Side-chain recognition between a nanobody and an N-acetyltransferase family protein

The target is an N-acetyltransferase family protein from Bacteroidota: MKIRAATEKDLEAINNIYNQVIPYEMSTADMVPFTMEERLQWYKAYDRSSYPVFVADTGDEMAGYFSFSPYRPRRMAMRYTAEISYFIDENYRGRGTGSALMEHAINKAPEYKFKTLIAILLAHNEASIRLLEKFGFREWGRMPGVADFNGKERDHLYYGIRLRMG

The starting nanobody, numbered sequentially along its chain: QVQLQESGGGLVQAGGSLRLSCKASGIILSRNVTTWYRQAPGKERELVALILTSGFTVTVDSVKGRFTISRDNVQNTVYLEMNNLKPEDTAVYYCNALNVNTDPEYWGQGTQVTVSS

Folding the sequences together gives this model.
């Protein structure tokens, strides 16, 4: 398994992985699958030389992906803070794919000048919380009841890490 | 087969220093994320510091500037250098190795650090 930067050729696989998790109401607050047009607009929303997307490539298929985005776009004081997102194909969960992507992303983050990484996630997503905690992220905030899945209210967590040049 | 052996714990006065060692057999630590955890009596185990396969390190704020994690690839050993120790650092310290390609975790048995006031 090889971790590499994504290109536009990877977007169908990325979209398939993301859309797998929508029905579970666990890993995303989106409630409707993304179309390929919407996925392309997502990819082009930021300069990927500054906010890369990394993919876990098995040679035959994509096992997962990891993306950086601005924490607050156009807020100059926050330019060294990136939001992170990651998703693992259901057939590759529990096989180290999430750990490999996270390790790669943390190791690369200083090259993109990120000093702080923030993950924003649903509070009941215990698998994602465990992965974040393994890599030294800690809960920095909790936003009660901000997501509503047809009357089921869910909290957001803000997990964060301050990076060191090691 | 796989063993992580911690050593270097003991009793030390506040302000003192200790160096913990985690020596591995059956795995190569430079191919693993190696983490020091600690657990004080009546408390949950908490992450203290980690070192990535690349050598990049992460240290929690409560020990920043006082604790340093490092790796010796020749000795297949990860260290935790602890300076300016405080009574709140009293805990059992555990070494953990995580292989990011296959996801097995390995744990040592722990070494006691006691800091007297």
């Amino acid at each position: 398994m090889k971790i590499r930067a994504a290109t536009e050729k990877d977007l169908e696989a990325i979209n398939n992985i993301y859309n797998q998790v929508i029905p579970y109401e666990m890993s995303t607050a989106d409630m409707v699958p993304f179309t390929m047009e919407e996925r392309l607009q997502w990819y082009k929303a930021y300069d990927r030389s500054s906010y890369p997307v990394f993919v876990a490539d098995t040679g035959d298929e994509m096992a997962g992906y990891f993306s950086f985005s601005p924490y607050r776009p156009r807020r100059m004081a926050m330019r060294y803070t990136a939001e992170i997102s990651y998703f693992i194909d259901e057939n590759y969960r529990g096989r180290g794919t999430g750990s490999a992507l996270m390790e790669h992303a943390i190791n690369k983050a200083p090259e993109y000048k990120f000093k702080t990484l923030i993950a924003i996630l649903l509070a009941h997503n215990e698998a994602s919380i465990r992965l974040l905690e393994k890599f030294g992220f800690r809960e920095w905030g909790r936003m009660p009841g901000v997501a509503d899945f047809n009357g089921k209210e869910r909290d957001h967590l803000y997990y964060g890490i301050r990076l060191r040049m090691g | 087969q796989v063993q992580l052996q911690e050593s270097g714990g003991g009793l030390v006065q506040a302000g003192g220093s200790l160096r913990l060692s985690c020596k591995a057999s059956g795995i190569i630590l430079s191919r693993n994320v190696t983490t020091w955890y600690r657990q004080a009596p009546g408390k949950e185990r908490e992450l203290v510091a980690l070192i990535l396969t690349s050598g990049f390190t992460v240290t929690v704020d409560s020990v920043k500037g006082r604790f340093t994690i490092s790796r010796d690839n020749v000795q297949n050993t990860v260290y935790l250098e602890m300076n300016n120790l405080k009574p709140e650092d009293t805990a059992v310290y555990y070494c953990n190795a995580l292989n990011v390609n296959t996801d097995p975790e390995y744990w040592g048995q722990g070494t006691q650090v006691t800091v007297s006031s």

All structures and binding effects described here are predicted by computation rather than measured in a laboratory.

1. Consequence of mutating the binder from N to Y at position 32 and T to R at position 53: greatly strengthened predicted binding. In CDR2, T53 hydrogen-bonds to E103 on a target helix through both backbone and side chain. R53 keeps the backbone bond and the packing, and forms a salt bridge with that glutamate. Position 32, in CDR1, has no lasting contact in either form, so the charge pair is the likelier cause, though the two effects are not separated. Both mutations are carried forward.

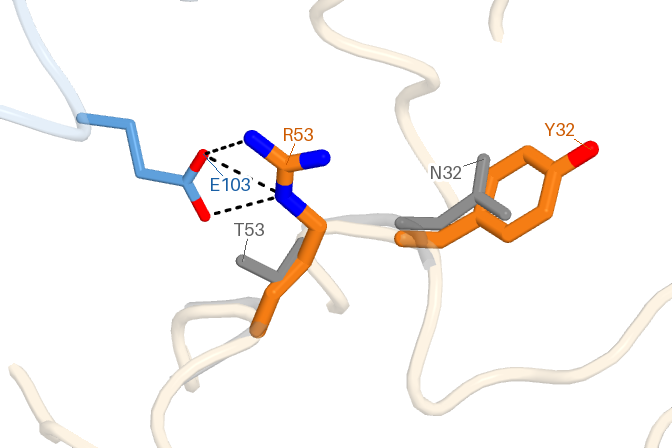
T to R at position 53 and N to Y at position 32, with target E103; old side chains are gray, new ones orange and target residues blue. Here and below, any dashes link polar atoms that lie close in one sampled model; the discussion ignores those that don't recur across predictions.

2. Should the binder carry L to V at position 52 and V to I at position 100, its predicted affinity will fall sharply. L52 in CDR2 lies against target E103, I106, N107 and F135, and V100 in CDR3 against S99, A100 and E103. The variant cannot be placed reliably on the target. Shortening one side chain or enlarging the other may spoil the fit, and neither mutation is kept.

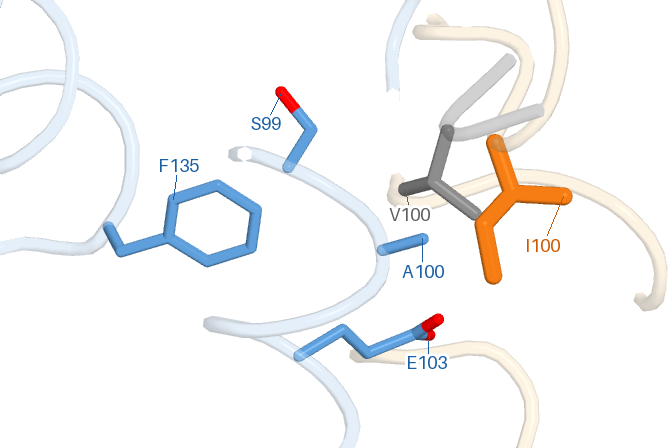
V to I at position 100, overlaid on the earlier pose beside target S99, A100, E103 and F135.

3. All told, the variant with Y to L at position 32 and V to T at position 100 is predicted to bind more weakly. Position 32 still makes no stable contact. T100 gains a hydrogen bond to target E103, but of valine's packing partners it retains only S99. The polar bond may not repay the lost nonpolar contact, although position 32 could also contribute. The pair is dropped.

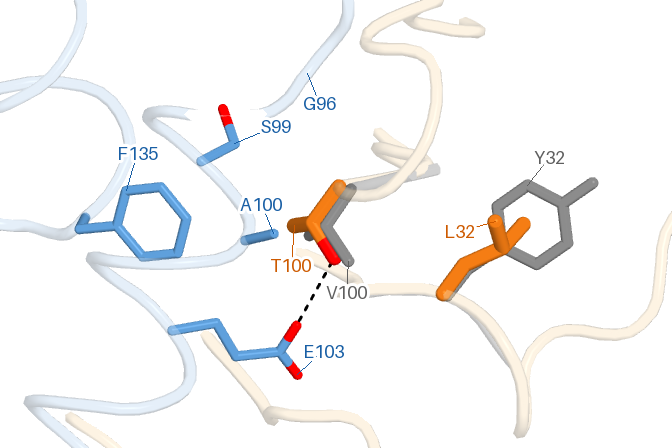
V to T at position 100 and Y to L at position 32, with target S99, A100 and E103.

4. The mutation R to H at position 53 is flagged as probably far looser in predicted binding than the best design so far. Arginine holds target E103 by salt bridge, backbone hydrogen bond and packing, whereas the histidine variant yields no dependable complex. Shorter and mostly neutral, histidine is presumably a poor partner for this carboxylate. R53 stays.

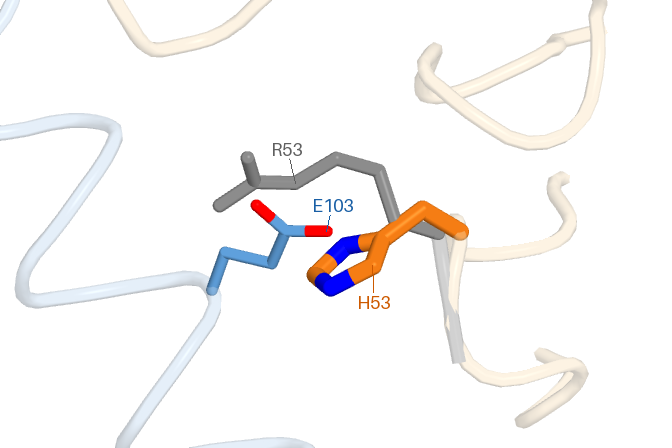
R to H at position 53, with target E103.

5. Consequence of D to N at position 103: weakened binding in the model. The binder's D103, in CDR3, touches target G96, hydrogen-bonds to S99 and forms a salt bridge with K134. Asparagine rests against target R95 and G96 but makes neither polar link. Since the two side chains are almost the same size, the loss points to charge, and aspartate is retained.

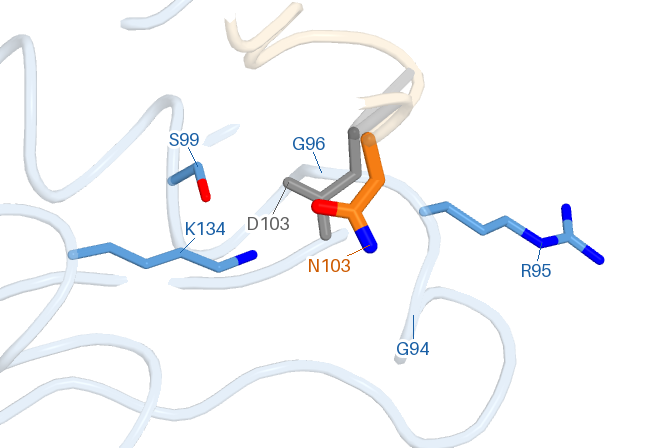
D to N at position 103, with target R95, G96, S99 and K134.

6. Should the binder carry L to Y at position 50, its affinity is expected to fall. This CDR2 leucine leans on target F135. Tyrosine does too, adding a hydrogen bond to its backbone, while binder K64 gains contacts with target R162 and M165. However, binder L52, F56 and V58 lose their respective contacts with target F135, L163 and I161. The larger ring seems to unseat its hydrophobic neighbours, and L50 remains.

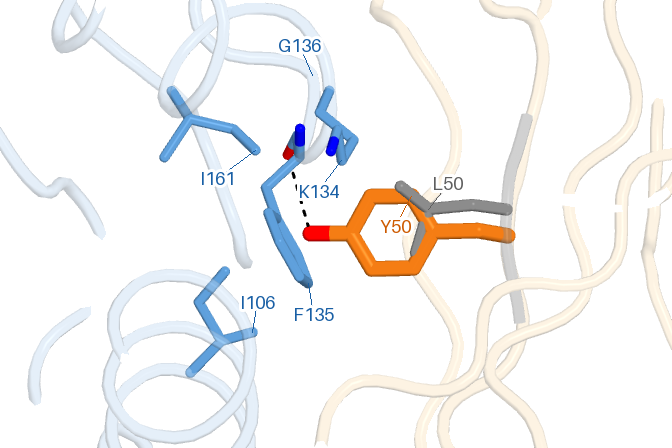
L to Y at position 50, with target I106, F135 and I161.

7. All told, the variant with F to L at position 56 and V to P at position 58 binds more weakly in the prediction. In CDR2, F56 spans target I106, P110 and L163, while leucine reaches only I106 and N107. Proline preserves valine's contact with target I161. New contacts from binder V33 to target F135 and binder T59 to target R162 do not compensate. Lost aromatic surface or a constrained backbone could be responsible, and both mutations are discarded.

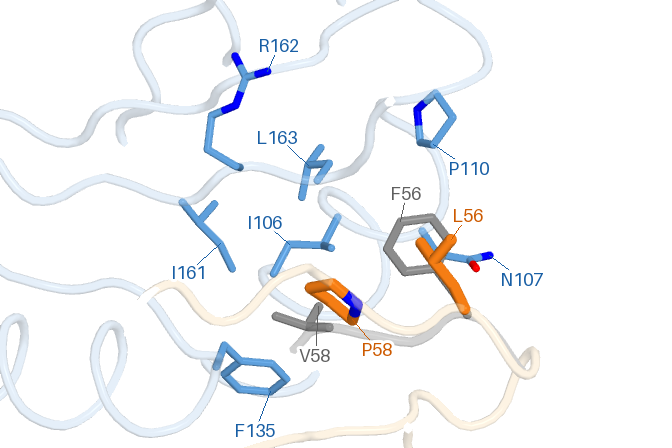
F to L at position 56 and V to P at position 58, with target I106, N107, P110, I161 and L163.

8. The prediction flags L to H at position 52 as probably much looser than the best design so far. Leucine fits among target E103, I106, N107 and F135; with histidine, no credible binding arrangement emerges. A polar, flat ring likely suits the nonpolar surface of I106 and F135 poorly. Leucine is kept.

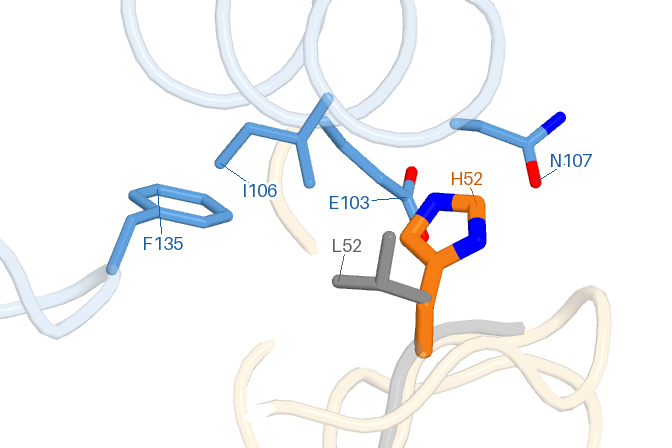
L to H at position 52, overlaid on the earlier pose beside target E103, I106, N107 and F135.

9. Consequence of R to K at position 53 and T to I at position 57: greatly weakened computed binding. Lysine reproduces each kind of contact that arginine makes with target E103. Position 57, in CDR2, has no steady partner before or after, and binder E105 even gains a salt bridge to target K134. The contacts do not explain the loss, which cannot be assigned to either mutation. Neither is adopted.

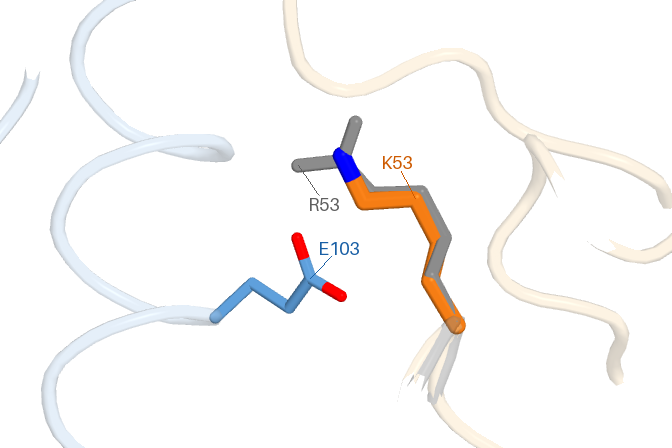
R to K at position 53, with target E103.

10. Should the binder carry V to M at position 33, its modelled affinity will drop. V33 in CDR1 sits against target E103, whereas the longer methionine reaches F135 instead. Binder R53 also loses its packing and backbone hydrogen bond to E103. The compact valine, which is retained, may help keep that glutamate seated against CDR2.

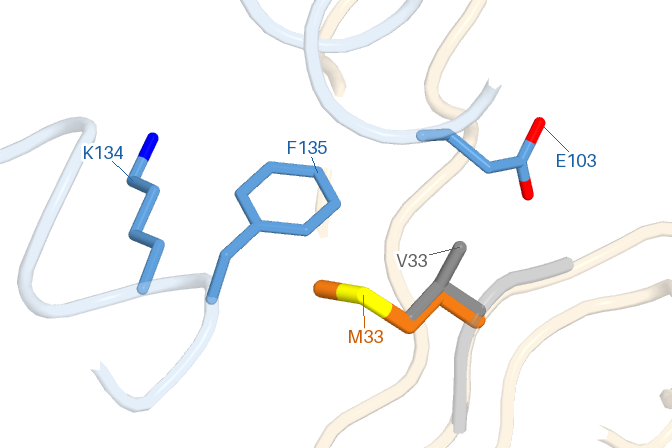
V to M at position 33, with target E103, K134 and F135.

11. All told, the variant with R to D at position 31 and N to D at position 101 is predicted to bind more strongly. Position 31, in CDR1, has no persistent contact in either form. In CDR3, N101 only grazes target R95 and G96, and D101 brushes these and A100. Such faint contacts explain little, though a more negative binder may suit target R95 and K134. Both mutations enter the best design so far, their separate shares unknown.

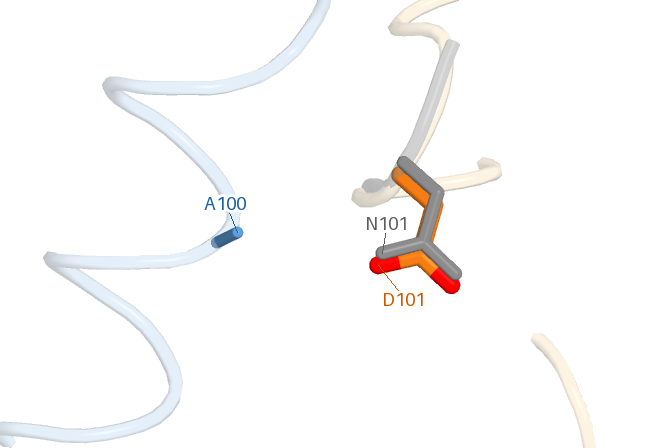
N to D at position 101, with target A100.

12. The mutation L to P at position 52 is flagged as probably far looser in modelled binding than the best design so far. Leucine contacts target E103, I106 and F135, but the proline variant finds no convincing position on the target. Proline offers less reach and restricts the backbone, possibly distorting CDR2 next to R53. It is set aside.

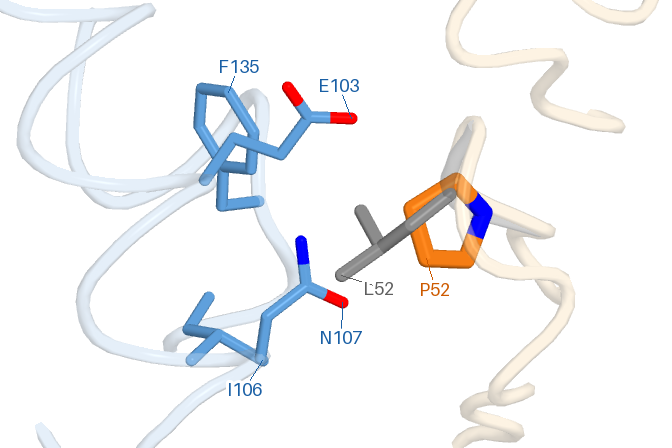
L to P at position 52, overlaid on the earlier pose beside target E103, I106, N107 and F135.

13. Consequence of L to F at position 52 and D to R at position 103: much weaker predicted binding. No reliable complex remains to inspect. Phenylalanine adds bulk where leucine meets target E103, I106 and F135, and arginine puts a positive charge where aspartate pairs with target K134. Either could be harmful, and neither is carried forward.

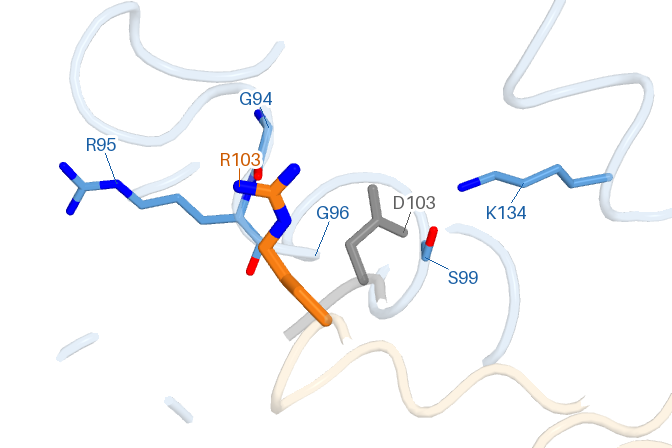
D to R at position 103, overlaid on the earlier pose beside target R95, G96, S99 and K134.

14. Should the binder carry D to S at position 103, its affinity is predicted to decline. Serine hydrogen-bonds to the backbone of target G96 but gives up aspartate's links to S99 and K134. As with asparagine, a neutral polar group appears unable to replace the carboxylate, so D103 stays.

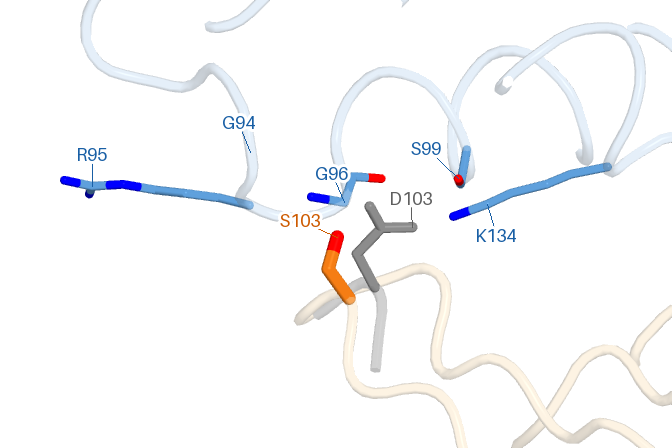
D to S at position 103, with target G96, S99 and K134.

15. All told, the variant with only L to F at position 52 binds far more weakly in the model. Phenylalanine keeps leucine's contacts with target E103, I106 and F135 and adds N107, so the contacts alone do not account for the result. The rigid ring may fit this space badly. The mutation is rejected, and it shows that step 13 could have suffered a large loss even without the charge reversal.

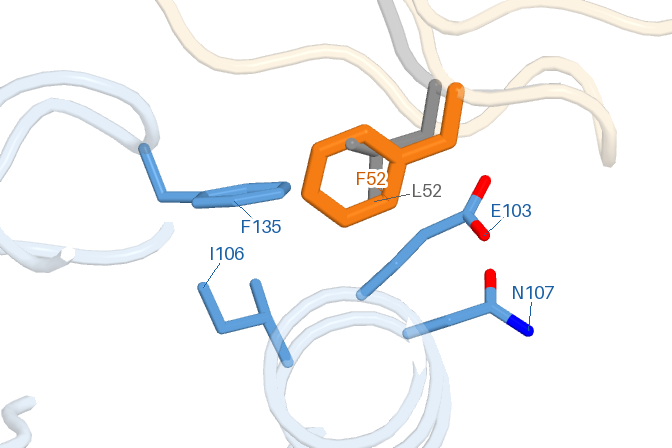
L to F at position 52, with target E103, I106, N107 and F135.

16. The prediction flags D to K at position 31 with R to T at position 53 as probably much looser than the best design so far. Position 31 still lacks a steady partner. T53 hydrogen-bonds to target E103 but cannot form the salt bridge, and binder D103 loses its links to target S99 and K134. This agrees with step 1 on the value of arginine, although the charge reversal at position 31 may contribute. Both mutations are dropped.

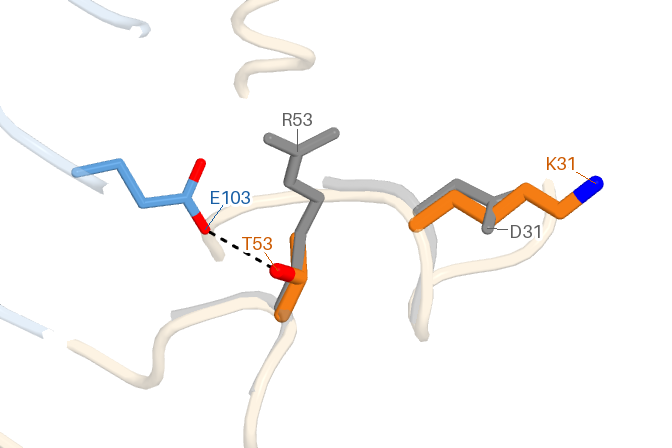
R to T at position 53 and D to K at position 31, with target E103.

17. Consequence of L to A at position 52 and D to Q at position 101: greatly weakened binding in the prediction. The nanobody docks differently, with A52 against target P23 instead of E103, I106 and F135. Q101 leaves the vicinity of target R95 to hydrogen-bond with E25 and touch K152. Alanine is plausibly too small to anchor the original site, though its effect is not isolated. Neither mutation is kept.

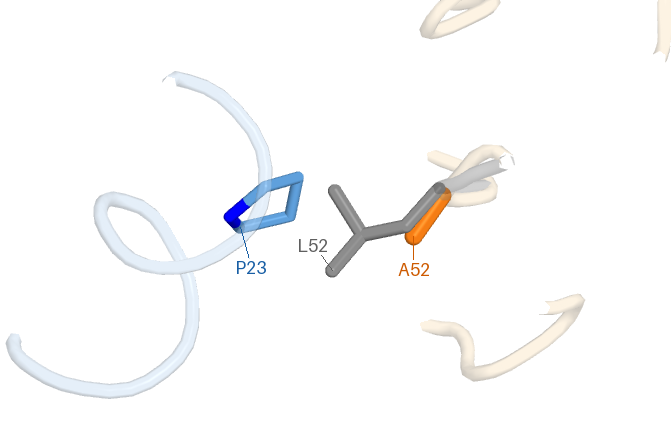
L to A at position 52, with the old binder overlaid on the new pose beside target P23.

18. Should the binder carry P to E at position 104, its predicted affinity will rise. Neither residue at this CDR3 position makes a lasting target contact, but the neighbouring D103 gains a hydrogen bond to the backbone of target G96. The benefit seems indirect: removing proline may let the loop settle, or the added negative charge may suit the target's basic residues. The mutation is kept.

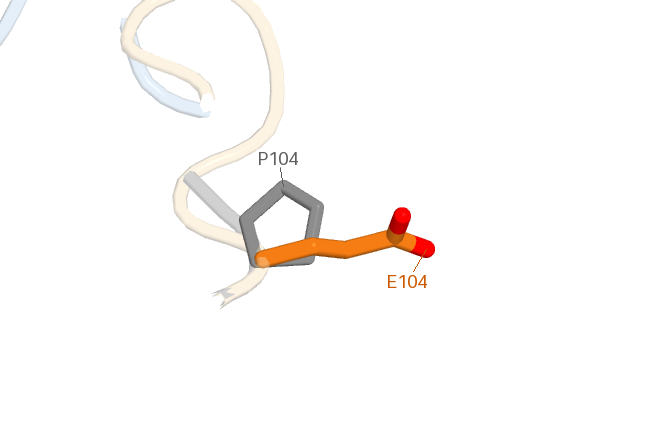
P to E at position 104, with no target residue near enough to draw.

The best design overall combines D31, Y32, R53, D101 and E104, and is predicted to bind far more strongly than the start, with a confidently modelled interface: QVQLQESGGGLVQAGGSLRLSCKASGIILSDYVTTWYRQAPGKERELVALILRSGFTVTVDSVKGRFTISRDNVQNTVYLEMNNLKPEDTAVYYCNALNVDTDEEYWGQGTQVTVSS

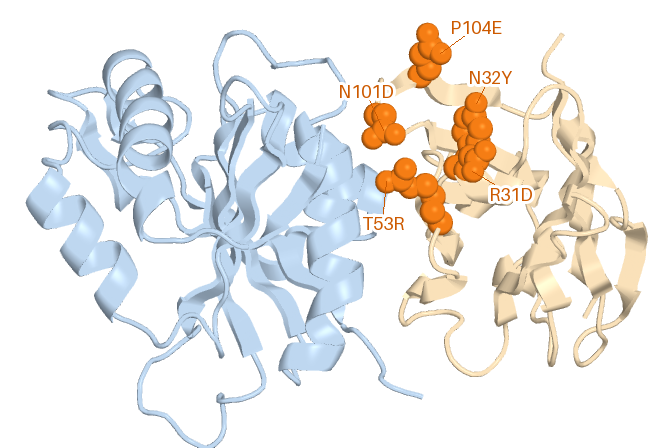
The final complex, with the target pale blue, the binder pale orange and side chains that differ from the start as orange spheres.

Against this target, the predictions favor a close-fitting hydrophobic patch supported by two salt bridges. Binder L52 meets target I106 and F135, and every variant replacing it fares far worse. Around it, binder L50 and L98 contact target F135, F56 covers I106, P110 and L163, V58 meets I161, and L47 rests on G136. Binder S54 adds a hydrogen bond to target N107, while compact valines at positions 33 and 100 appear to suit the helix bearing target E103.

For the salt bridges, the predictions favor arginine at binder position 53, facing target E103, and aspartate at binder position 103, facing target K134 and also bonding to S99 and G96. They also favor acidic residues at the binder's margins, namely E104 and the combination of D31 and D101. They disfavor reshaping L52, enlarging positions 33 or 50, and removing the charge at positions 53 or 103. A new hydrogen bond is not expected to help when it costs established packing or a salt bridge.